# Reading a minibinder's interface with a ribbon-helix-helix protein

A leucine projects from a helix at the heart of this binding site, with other greasy side chains beside it and arginines and glutamates nearby. It belongs to the target, a ribbon-helix-helix domain-containing protein from Pseudomonadota. The binder is a 68-residue miniprotein that approaches the site with two helices.

Target sequence: MHAPPPPPPQLQKRSLSLYGHRTSIALEAEFWQVLETMARAEQLALAAFIARLDRHRPPEQTLASLLRLTALRFALNQAPSAPV

Starting binder sequence: SYEDYYDDEFTELEEFIARLMYQVLKAVLAARRNGRSPGEIQEAILAYYYILAKINAYLRKKFREAVD

The two are predicted to dock like this:
């Protein structure tokens, strides 16, 4: 490996309407891209997809943490030999 | 970034986990793009299970504090 240390990741803030309320979520671009892919695969608007995930969120977990984990699991399942 | 936010050890753990998740996601996406070896995917899978364990430990600790 030869690259210099990368700059800190830039969070992209998005405002989404969840359950009739505006919610602001900040995630790295790659996470947004995976979540958008997942929503499109289910033919859902991104806000609707996220709202569905939020319904089952444990109250101790932040929405951002849930979304990152959801996206990561999906990405692993698309890779060879990924667990389920 | 929060400037005055992170005096709480749980907040520091959340930031650590978020950075680790990001590094693992980048590795997985690169592996998919480059056709990386099964060994590289295995390392990403192990890191994913490490993340799950840390999240579970964190959530159990927060739940216990909220209940009690």
């Amino acid at each position: 490996m030869h690259a210099p240390p990368p700059p800190p990741p830039q969070l992209q803030k998005r405002s989404l309407s969840l359950y009739g309320h505006r919610t602001s979520i900040a995630l790295e671009a790659e996470f947004w891209q995976v979540l958008e892919t997942m929503a499109r695969a289910e033919q859902l608007a991104l806000a609707a997809f996220i709202a569905r995930l939020d319904r089952h969120r444990p109250p101790e977990q932040t929405l951002a943490s849930l979304l990152r984990l959801t996206a990561l699991r999906f990405a692993l399942n698309q890779a060879p030999s990924a667990p389920v | 970034s929060y400037e005055d936010y992170y005096d709480d050890e749980f907040t520091e753990l959340e930031e650590f986990i978020a950075r680790l998740m990001y590094q693992v996601l980048k590795a997985v996406l690169a592996a998919r793009r480059n056709g990386r070896s099964p060994g590289e995917i295995q390392e990403a899978i192990l890191a994913y299970y490490y993340i799950l364990a840390k999240i579970n430990a964190y959530l159990r600790k927060k739940f216990r504090e909220a209940v009690d």

Every structure and binding outcome here is computed rather than measured. Each trial mutates the parent sequence, meaning the best design so far, and only an improvement replaces it. Residues belong to the binder unless identified as the target's.

## 1. Tyr48 and Leu59

The binder receives lysine in place of Tyr48 and phenylalanine in place of Leu59, both on helix 2. Tyr48 lies against target Leu72, Arg73 and Leu76, hydrogen-bonding to the arginine, while Leu59 meets target Glu60 and Gln61.

The predicted effect on binding is detrimental. Neither new residue keeps a steady contact, and the binder shifts. Lysine is probably a poor substitute for a broad ring among leucines, though Phe59 may also contribute.

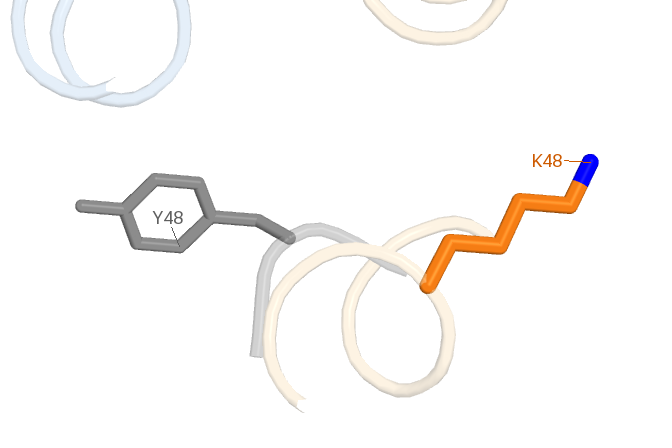
Lysine (orange) in place of Tyr48 (gray), with the old binder laid onto the new pose; target residues, blue in other close-ups, are too distant to draw. Only one of the repeated predictions is pictured each time, with dashes for its possible hydrogen bonds; the discussion ignores those that don't recur across predictions.

## 2. Val28, Tyr48 and Leu59

This trial puts leucine in place of Val28, tryptophan in place of Tyr48 and asparagine in place of Leu59. Val28, on helix 1, touches target Ala75 and shares target Leu76 with Tyr48.

The variant is predicted to associate far less readily than the parent sequence. No reliable bound arrangement emerges, perhaps because two enlarged side chains crowd the same target helix.

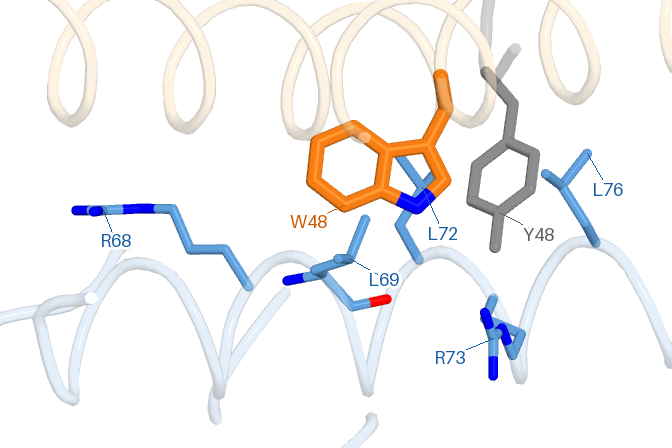
Tryptophan in place of Tyr48, overlaid on the earlier pose beside target Arg68, Leu69, Leu72, Arg73 and Leu76.

## 3. Tyr22, Tyr49 and Leu59

The mutations are tryptophan in place of Tyr22, phenylalanine in place of Tyr49 and glutamate in place of Leu59. Tyr22, on helix 1, rests against target Pro9, Glu28, Glu30 and Phe31, hydrogen-bonding to Glu30. Tyr49 touches target Pro83.

Against the parent sequence, this combination likely loses on predicted binding. Trp22 preserves the tyrosine's contacts, but Phe49 disengages. Glu59 sits against target Glu60, so repulsion between like charges is a plausible cause.

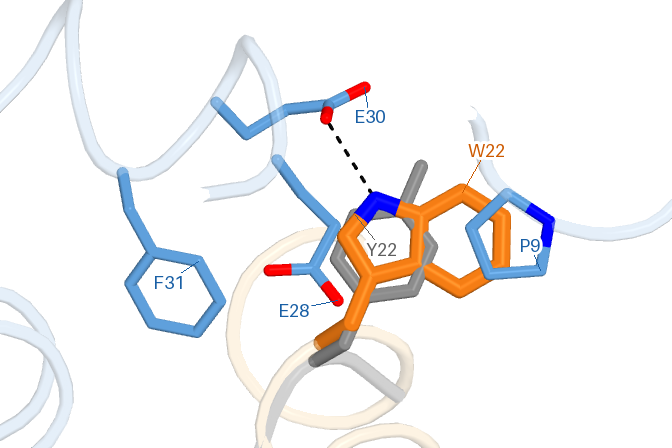
Tryptophan in place of Tyr22, with target Pro9, Glu28, Glu30 and Phe31.

## 4. Glu14, Ala18 and Tyr22

Helix 1 takes arginine in place of Glu14, valine in place of Ala18 and phenylalanine in place of Tyr22. Glu14 grazes target Thr62, and Ala18 sits against target Arg68.

Under these mutations, interaction with the target is expected to be strongly disfavoured, and the binder's placement becomes uncertain. Phenylalanine lacks the hydroxyl needed to bond to target Glu30, but that cost cannot be separated from the other changes.

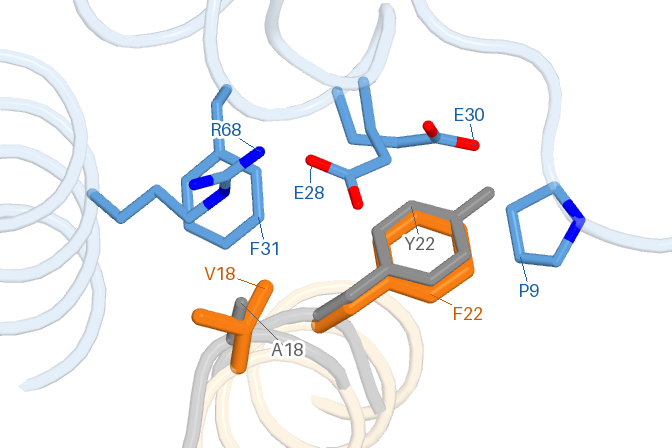
Phenylalanine in place of Tyr22 and valine in place of Ala18, with target Glu28, Glu30, Phe31 and Arg68.

## 5. Ser37 and Phe63

Here the binder has threonine in place of Ser37, a loop residue with no steady partner, and histidine in place of Phe63, which leans on target Glu60 from helix 2.

The computed effect on binding is favourable, and both mutations are carried forward. His63 keeps the contact and adds a hydrogen bond. A polar ring probably suits the carboxylate better than a hydrocarbon ring, although Thr37 is not tested separately.

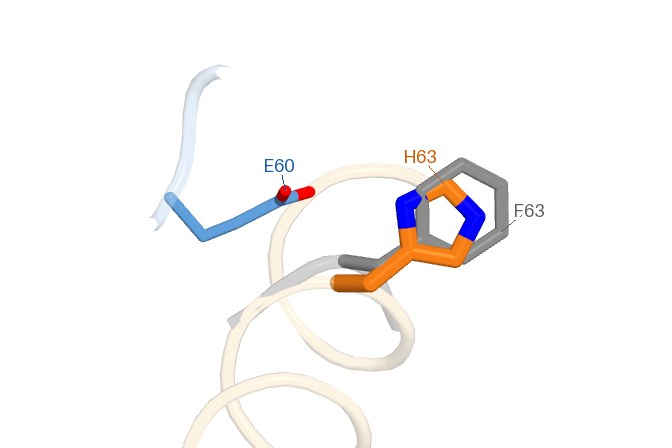
Histidine in place of Phe63, with target Glu60.

## 6. Arg32, Ile45 and His63

Next come isoleucine in place of Arg32, lysine in place of Ile45 and arginine in place of His63. Arg32, on helix 1, hydrogen-bonds to the target backbone at Ala75, Leu76 and Gln78. Ile45, on helix 2, brushes target Leu76.

This variant is predicted to associate more readily and becomes the parent sequence. Ile32 gives up the backbone bonds but still touches target Gln78, Lys45 reaches target Val84, and Arg63 forms a salt bridge with target Glu60. Charge pairing may explain the gain, but the three mutations share the credit.

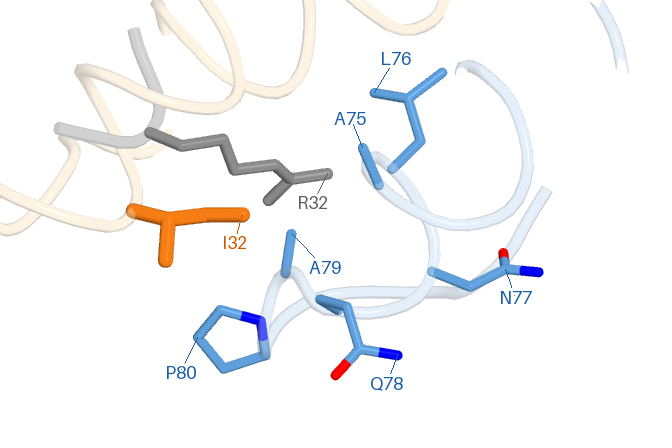
Isoleucine in place of Arg32, with the target stretch from Ala75 to Pro80.

## 7. Met21 and Tyr22

The trial puts glutamine in place of Met21 and arginine in place of Tyr22. Met21 extends from helix 1 across target Arg68, Leu69 and Leu72, while Tyr22 bonds to target Glu30.

Against the parent sequence, the pair likely loses heavily on modelled binding. Arg22 makes a salt bridge with target Glu30, and Gln21 now touches target Phe31 and Leu72. The new charge pair apparently cannot repay the loss of methionine and aromatic packing.

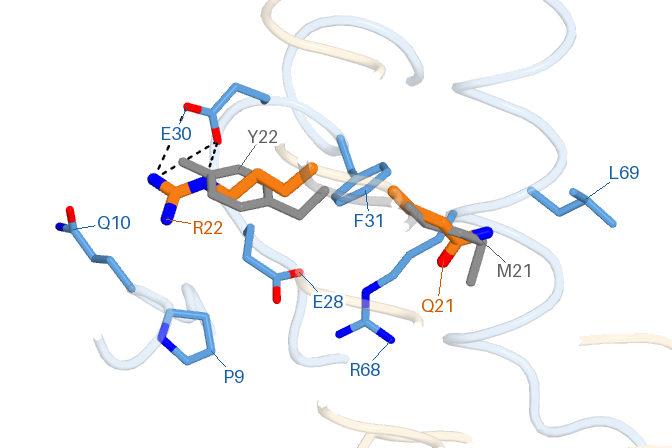
Arginine in place of Tyr22 and glutamine in place of Met21, with target Glu28, Glu30, Phe31, Arg68 and Leu69.

## 8. Leu25 and Arg36

The mutations are valine in place of Leu25 and histidine in place of Arg36. Leu25, on helix 1, nestles among target Glu30, Phe31 and Leu72. Arg36, in the loop, has no lasting target contact.

With this pair, interaction is predicted to be strongly disfavoured, and no dependable complex appears. Valine is shorter and less comfortable in a helix, so it may fit leucine's space poorly.

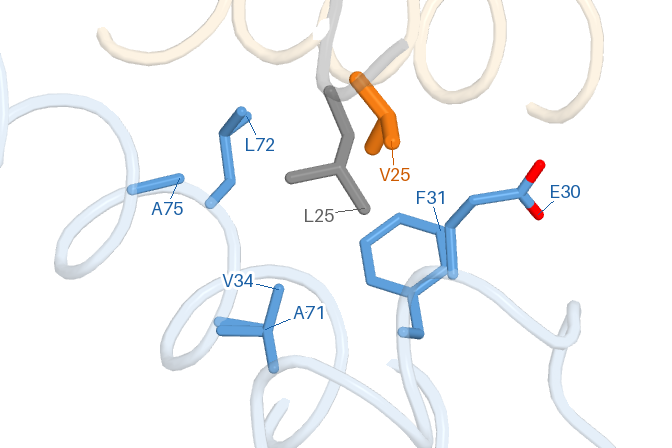
Valine in place of Leu25, overlaid on the earlier pose beside target Glu30, Phe31, Val34 and Leu72.

## 9. Arg36, Tyr48 and Arg63

This variant carries glutamate in place of Arg36, leucine in place of Tyr48 and isoleucine in place of Arg63. Tyr48 by now spans target Leu69, Leu72, Arg73, Leu76 and Val84, and Arg63 pairs with target Glu60.

The predicted effect is severely detrimental. The binder cannot be placed with confidence, but removing both a broad ring and a salt bridge is a reasonable explanation.

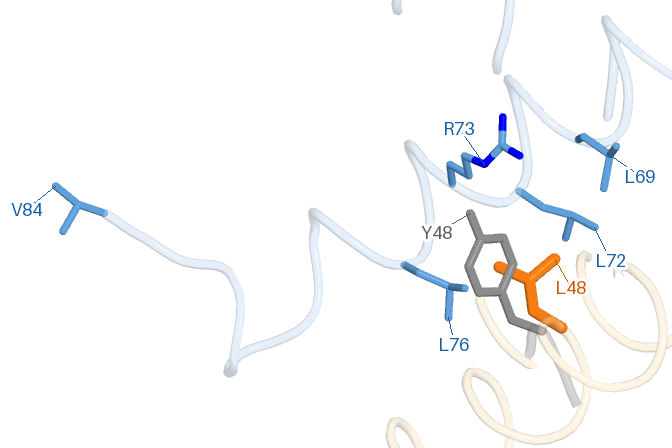
Leucine in place of Tyr48, with target Leu69, Leu72, Arg73, Leu76 and Val84.

## 10. Pro38, Leu59 and Ala66

Helix 2 receives lysine in place of Pro38, isoleucine in place of Leu59 and leucine in place of Ala66. Only Leu59 has steady partners, target Glu60 and Gln61.

The variant is modelled to associate more readily, and all three mutations join the parent sequence. Ile59 adds target Pro58 to those partners, and Lys45 gains a hydrogen bond to target Ser81. Isoleucine's branching may fit this target loop better, though Lys38 and Leu66, still unengaged, could help indirectly through the helix.

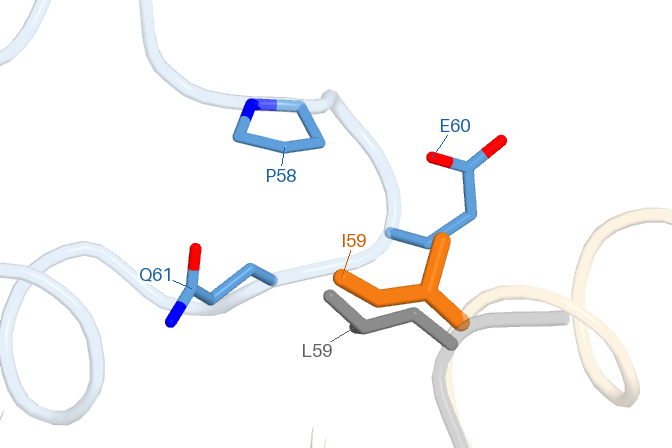
Isoleucine in place of Leu59, with target Pro58, Glu60 and Gln61.

## 11. Glu3, Ala18 and Ile55

The changes are histidine in place of Glu3, glutamine in place of Ala18 and asparagine in place of Ile55. Glu3 lies outside the interface, Ala18 meets target Arg68, and Ile55, on helix 2, meets target Leu69.

Against the parent sequence, this set likely loses on computed binding. Both contacts survive, and Asn55 adds a hydrogen bond to target Ser65. However, Met21 loses target Leu72, Tyr48 loses target Leu69 and Tyr49 loses target Val84, suggesting that nonpolar packing outweighs the added bond.

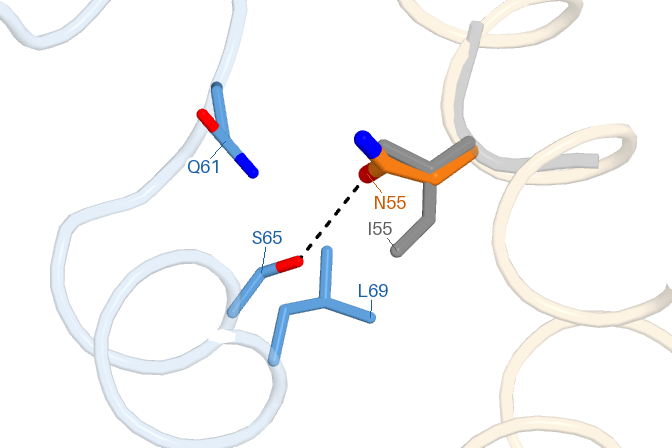
Asparagine in place of Ile55, with target Gln61, Ser65 and Leu69.

## 12. Met21 and Arg63

This trial combines glutamine in place of Met21, which covers target Arg68, Leu69 and Leu72, with histidine in place of Arg63, the partner of target Glu60.

Under this variant, interaction is expected to be strongly disfavoured. Gln21 retains only target Arg68, His63 has no steady contact, and Lys45 lets go of the target's tail. Histidine served at position 63 in trial 5, so suspicion falls mainly on the polar glutamine.

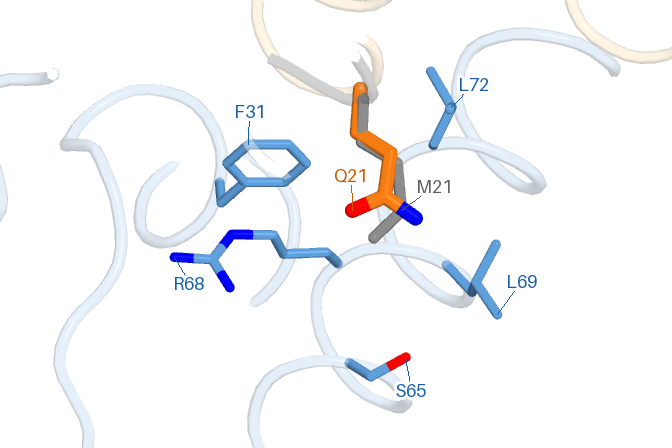
Glutamine in place of Met21, with target Phe31, Ser65, Arg68, Leu69 and Leu72.

## 13. Glu14, Leu25 and Ile55

The binder takes aspartate in place of Glu14, tryptophan in place of Leu25 and leucine in place of Ile55. Glu14 skims target Thr62, Leu25 sits among target Glu30, Phe31 and Leu72, and Ile55 touches target Leu69.

The modelled effect is severely detrimental, leaving no trustworthy pose. Tryptophan, the most drastic change, may be too bulky. Together with trial 8, this suggests a narrow size preference at position 25.

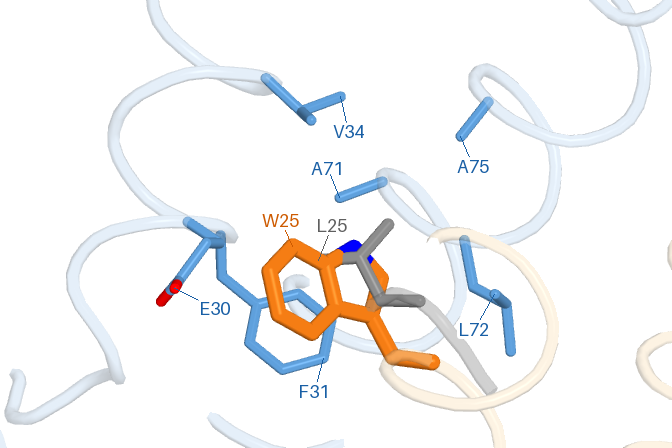
Tryptophan in place of Leu25, overlaid on the earlier pose beside target Phe31, Val34, Ala71, Leu72 and Ala75.

## 14. Val28, Tyr48 and Tyr58

The mutations are isoleucine in place of Val28, aspartate in place of Tyr48 and glutamine in place of Tyr58. Val28 and Tyr48 both touch target Leu76, while Tyr58 only grazes target Glu60.

The variant is predicted to associate far less readily. The binder shifts, Ile28 keeps only target Ala75, and neither Asp48 nor Gln58 engages. A short, charged aspartate probably cannot cover the leucines that tyrosine did.

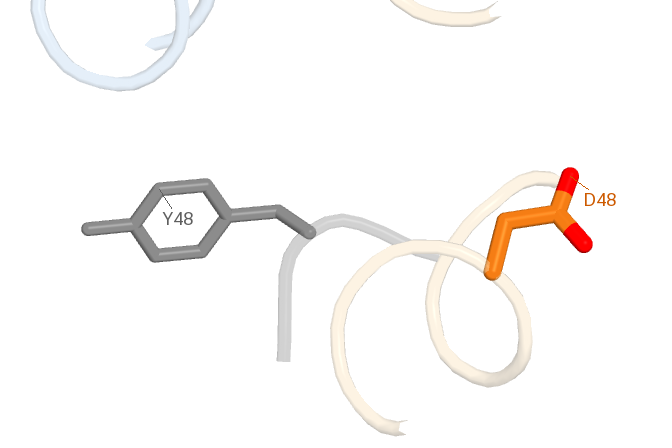
Aspartate in place of Tyr48, with the old binder laid onto the new pose and no target residue near enough to draw.

## 15. Met21 and Arg60

Glutamine in place of Met21, beside the target's leucines, now accompanies alanine in place of Arg60, a helix 2 residue without a steady target partner.

Against the parent sequence, the pair likely loses by a wide margin on predicted binding. As in trial 12, Gln21 leaves target Leu69 and Leu72, and Lys45 releases the target's tail. The same damage with a different companion mutation points to Gln21, although it is never tested alone.

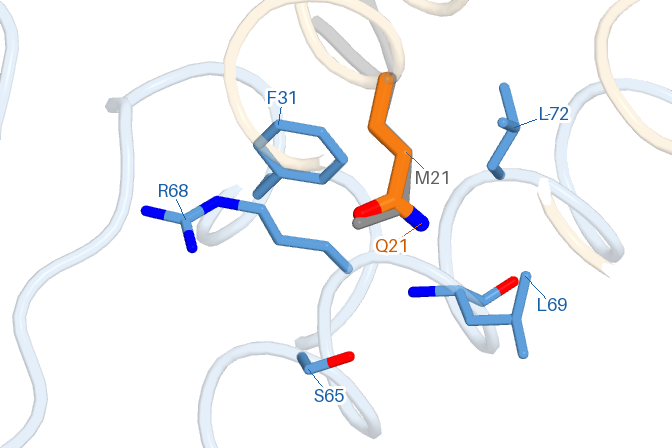
Glutamine in place of Met21, shown with target Phe31, Ser65, Arg68, Leu69 and Leu72.

## 16. Ser1, Ala18 and Tyr48

This variant has alanine in place of Ser1, valine in place of Ala18 and phenylalanine in place of Tyr48. Ser1 is unengaged, Ala18 touches target Arg68, and Tyr48 stretches from the target's leucines to its Val84.

Here interaction is predicted to be disfavoured. Val18 keeps its contact, and Phe48 holds all its partners except target Val84, while Met21 loses target Leu69. The ring seems to do much of tyrosine's job; the missing hydroxyl or the bulkier Val18 could explain the shortfall.

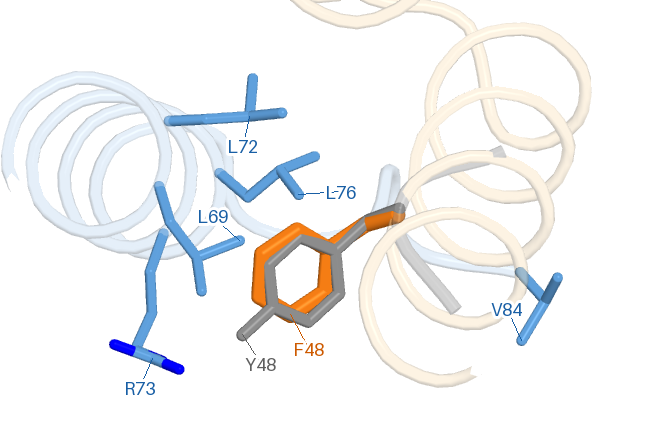
Phenylalanine in place of Tyr48, with target Leu69, Leu72, Arg73, Leu76 and Val84.

## 17. Ala18, Tyr22 and Arg63

The trial puts asparagine in place of Ala18, isoleucine in place of Tyr22 and lysine in place of Arg63. The old residues engage target Arg68, Glu30 and Glu60, respectively.

The computed effect is detrimental. Asn18 hardly reaches its partner, and Met21 slips off the target's leucines. Ile22 and Lys63 stay in contact but lack the hydrogen bond and salt bridge, suggesting that proximity alone is insufficient at these glutamates.

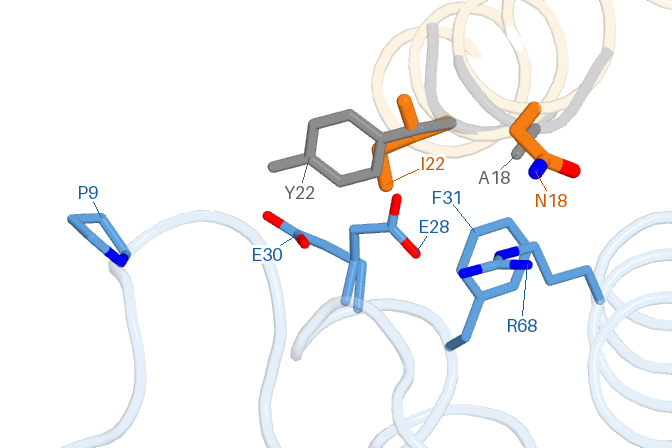
Isoleucine in place of Tyr22 and asparagine in place of Ala18, with target Glu28, Glu30, Phe31 and Arg68.

## 18. Ala18, Gln23 and Lys26

Helix 1 receives serine in place of Ala18, histidine in place of Gln23 and aspartate in place of Lys26. Ala18 meets target Arg68, Gln23 has no regular partner, and Lys26 brushes target Glu30.

The variant is expected to associate far less readily, and its position is unresolved. These modest contacts do not explain so large a loss. Aspartate might repel target Glu30, or the mutations might weaken the helix.

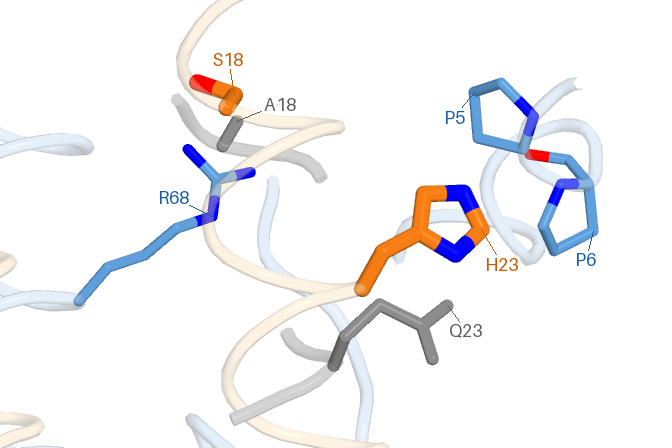
Histidine in place of Gln23 and serine in place of Ala18, overlaid on the earlier pose beside target Pro5, Pro6 and Arg68.

## 19. Leu25, Val28 and Leu29

The mutations are proline in place of Leu25, serine in place of Val28 and arginine in place of Leu29. Together, the old residues cover target Glu30, Phe31, Leu72, Ala75 and Leu76.

Under this variant, interaction is predicted to be strongly disfavoured, with no credible bound arrangement. Proline probably disrupts helix 1, while the two polar replacements erode its nonpolar face.

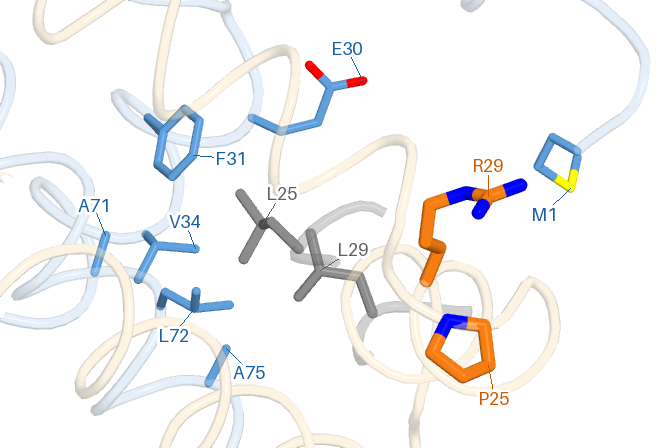
Proline in place of Leu25 and arginine in place of Leu29, overlaid on the earlier pose beside target Glu30, Phe31, Val34 and Leu72.

## What this target wants from a binder

The best design comes from trial 10 and is predicted to bind far better than the start, with a confidently modelled interface. It carries Ile32, Thr37, Lys38, Lys45, Ile59, Arg63 and Leu66.

Final binder sequence: SYEDYYDDEFTELEEFIARLMYQVLKAVLAAIRNGRTKGEIQEAKLAYYYILAKINAYIRKKRRELVD

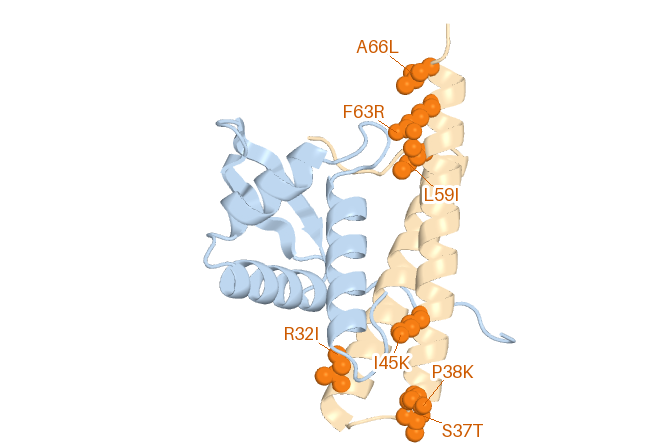
The final complex, with the target pale blue, the binder pale orange and side chains that differ from the start as orange spheres.

The predictions favour nonpolar cover for target Phe31, Leu69, Leu72 and Leu76. The binder supplies it with a flexible methionine at 21, a medium-sized leucine at 25, valines at 24 and 28, a broad tyrosine at 48 and isoleucine at 55. Small alanine remains the preferred residue at 18.

Around that core, they favour matched polar partners: Tyr22 hydrogen-bonding to target Glu30, Arg63 pairing with target Glu60, and Lys45 bonding to Ser81 and the Ala82 backbone in the target's tail. Isoleucines at 32 and 59 pack at the edges.

They argue against polar replacements in the core, resizing Leu25, replacing Tyr48, putting proline within helix 1, and setting acidic side chains beside target Glu30 or Glu60. Because every trial changes several residues, each of these preferences remains an inference.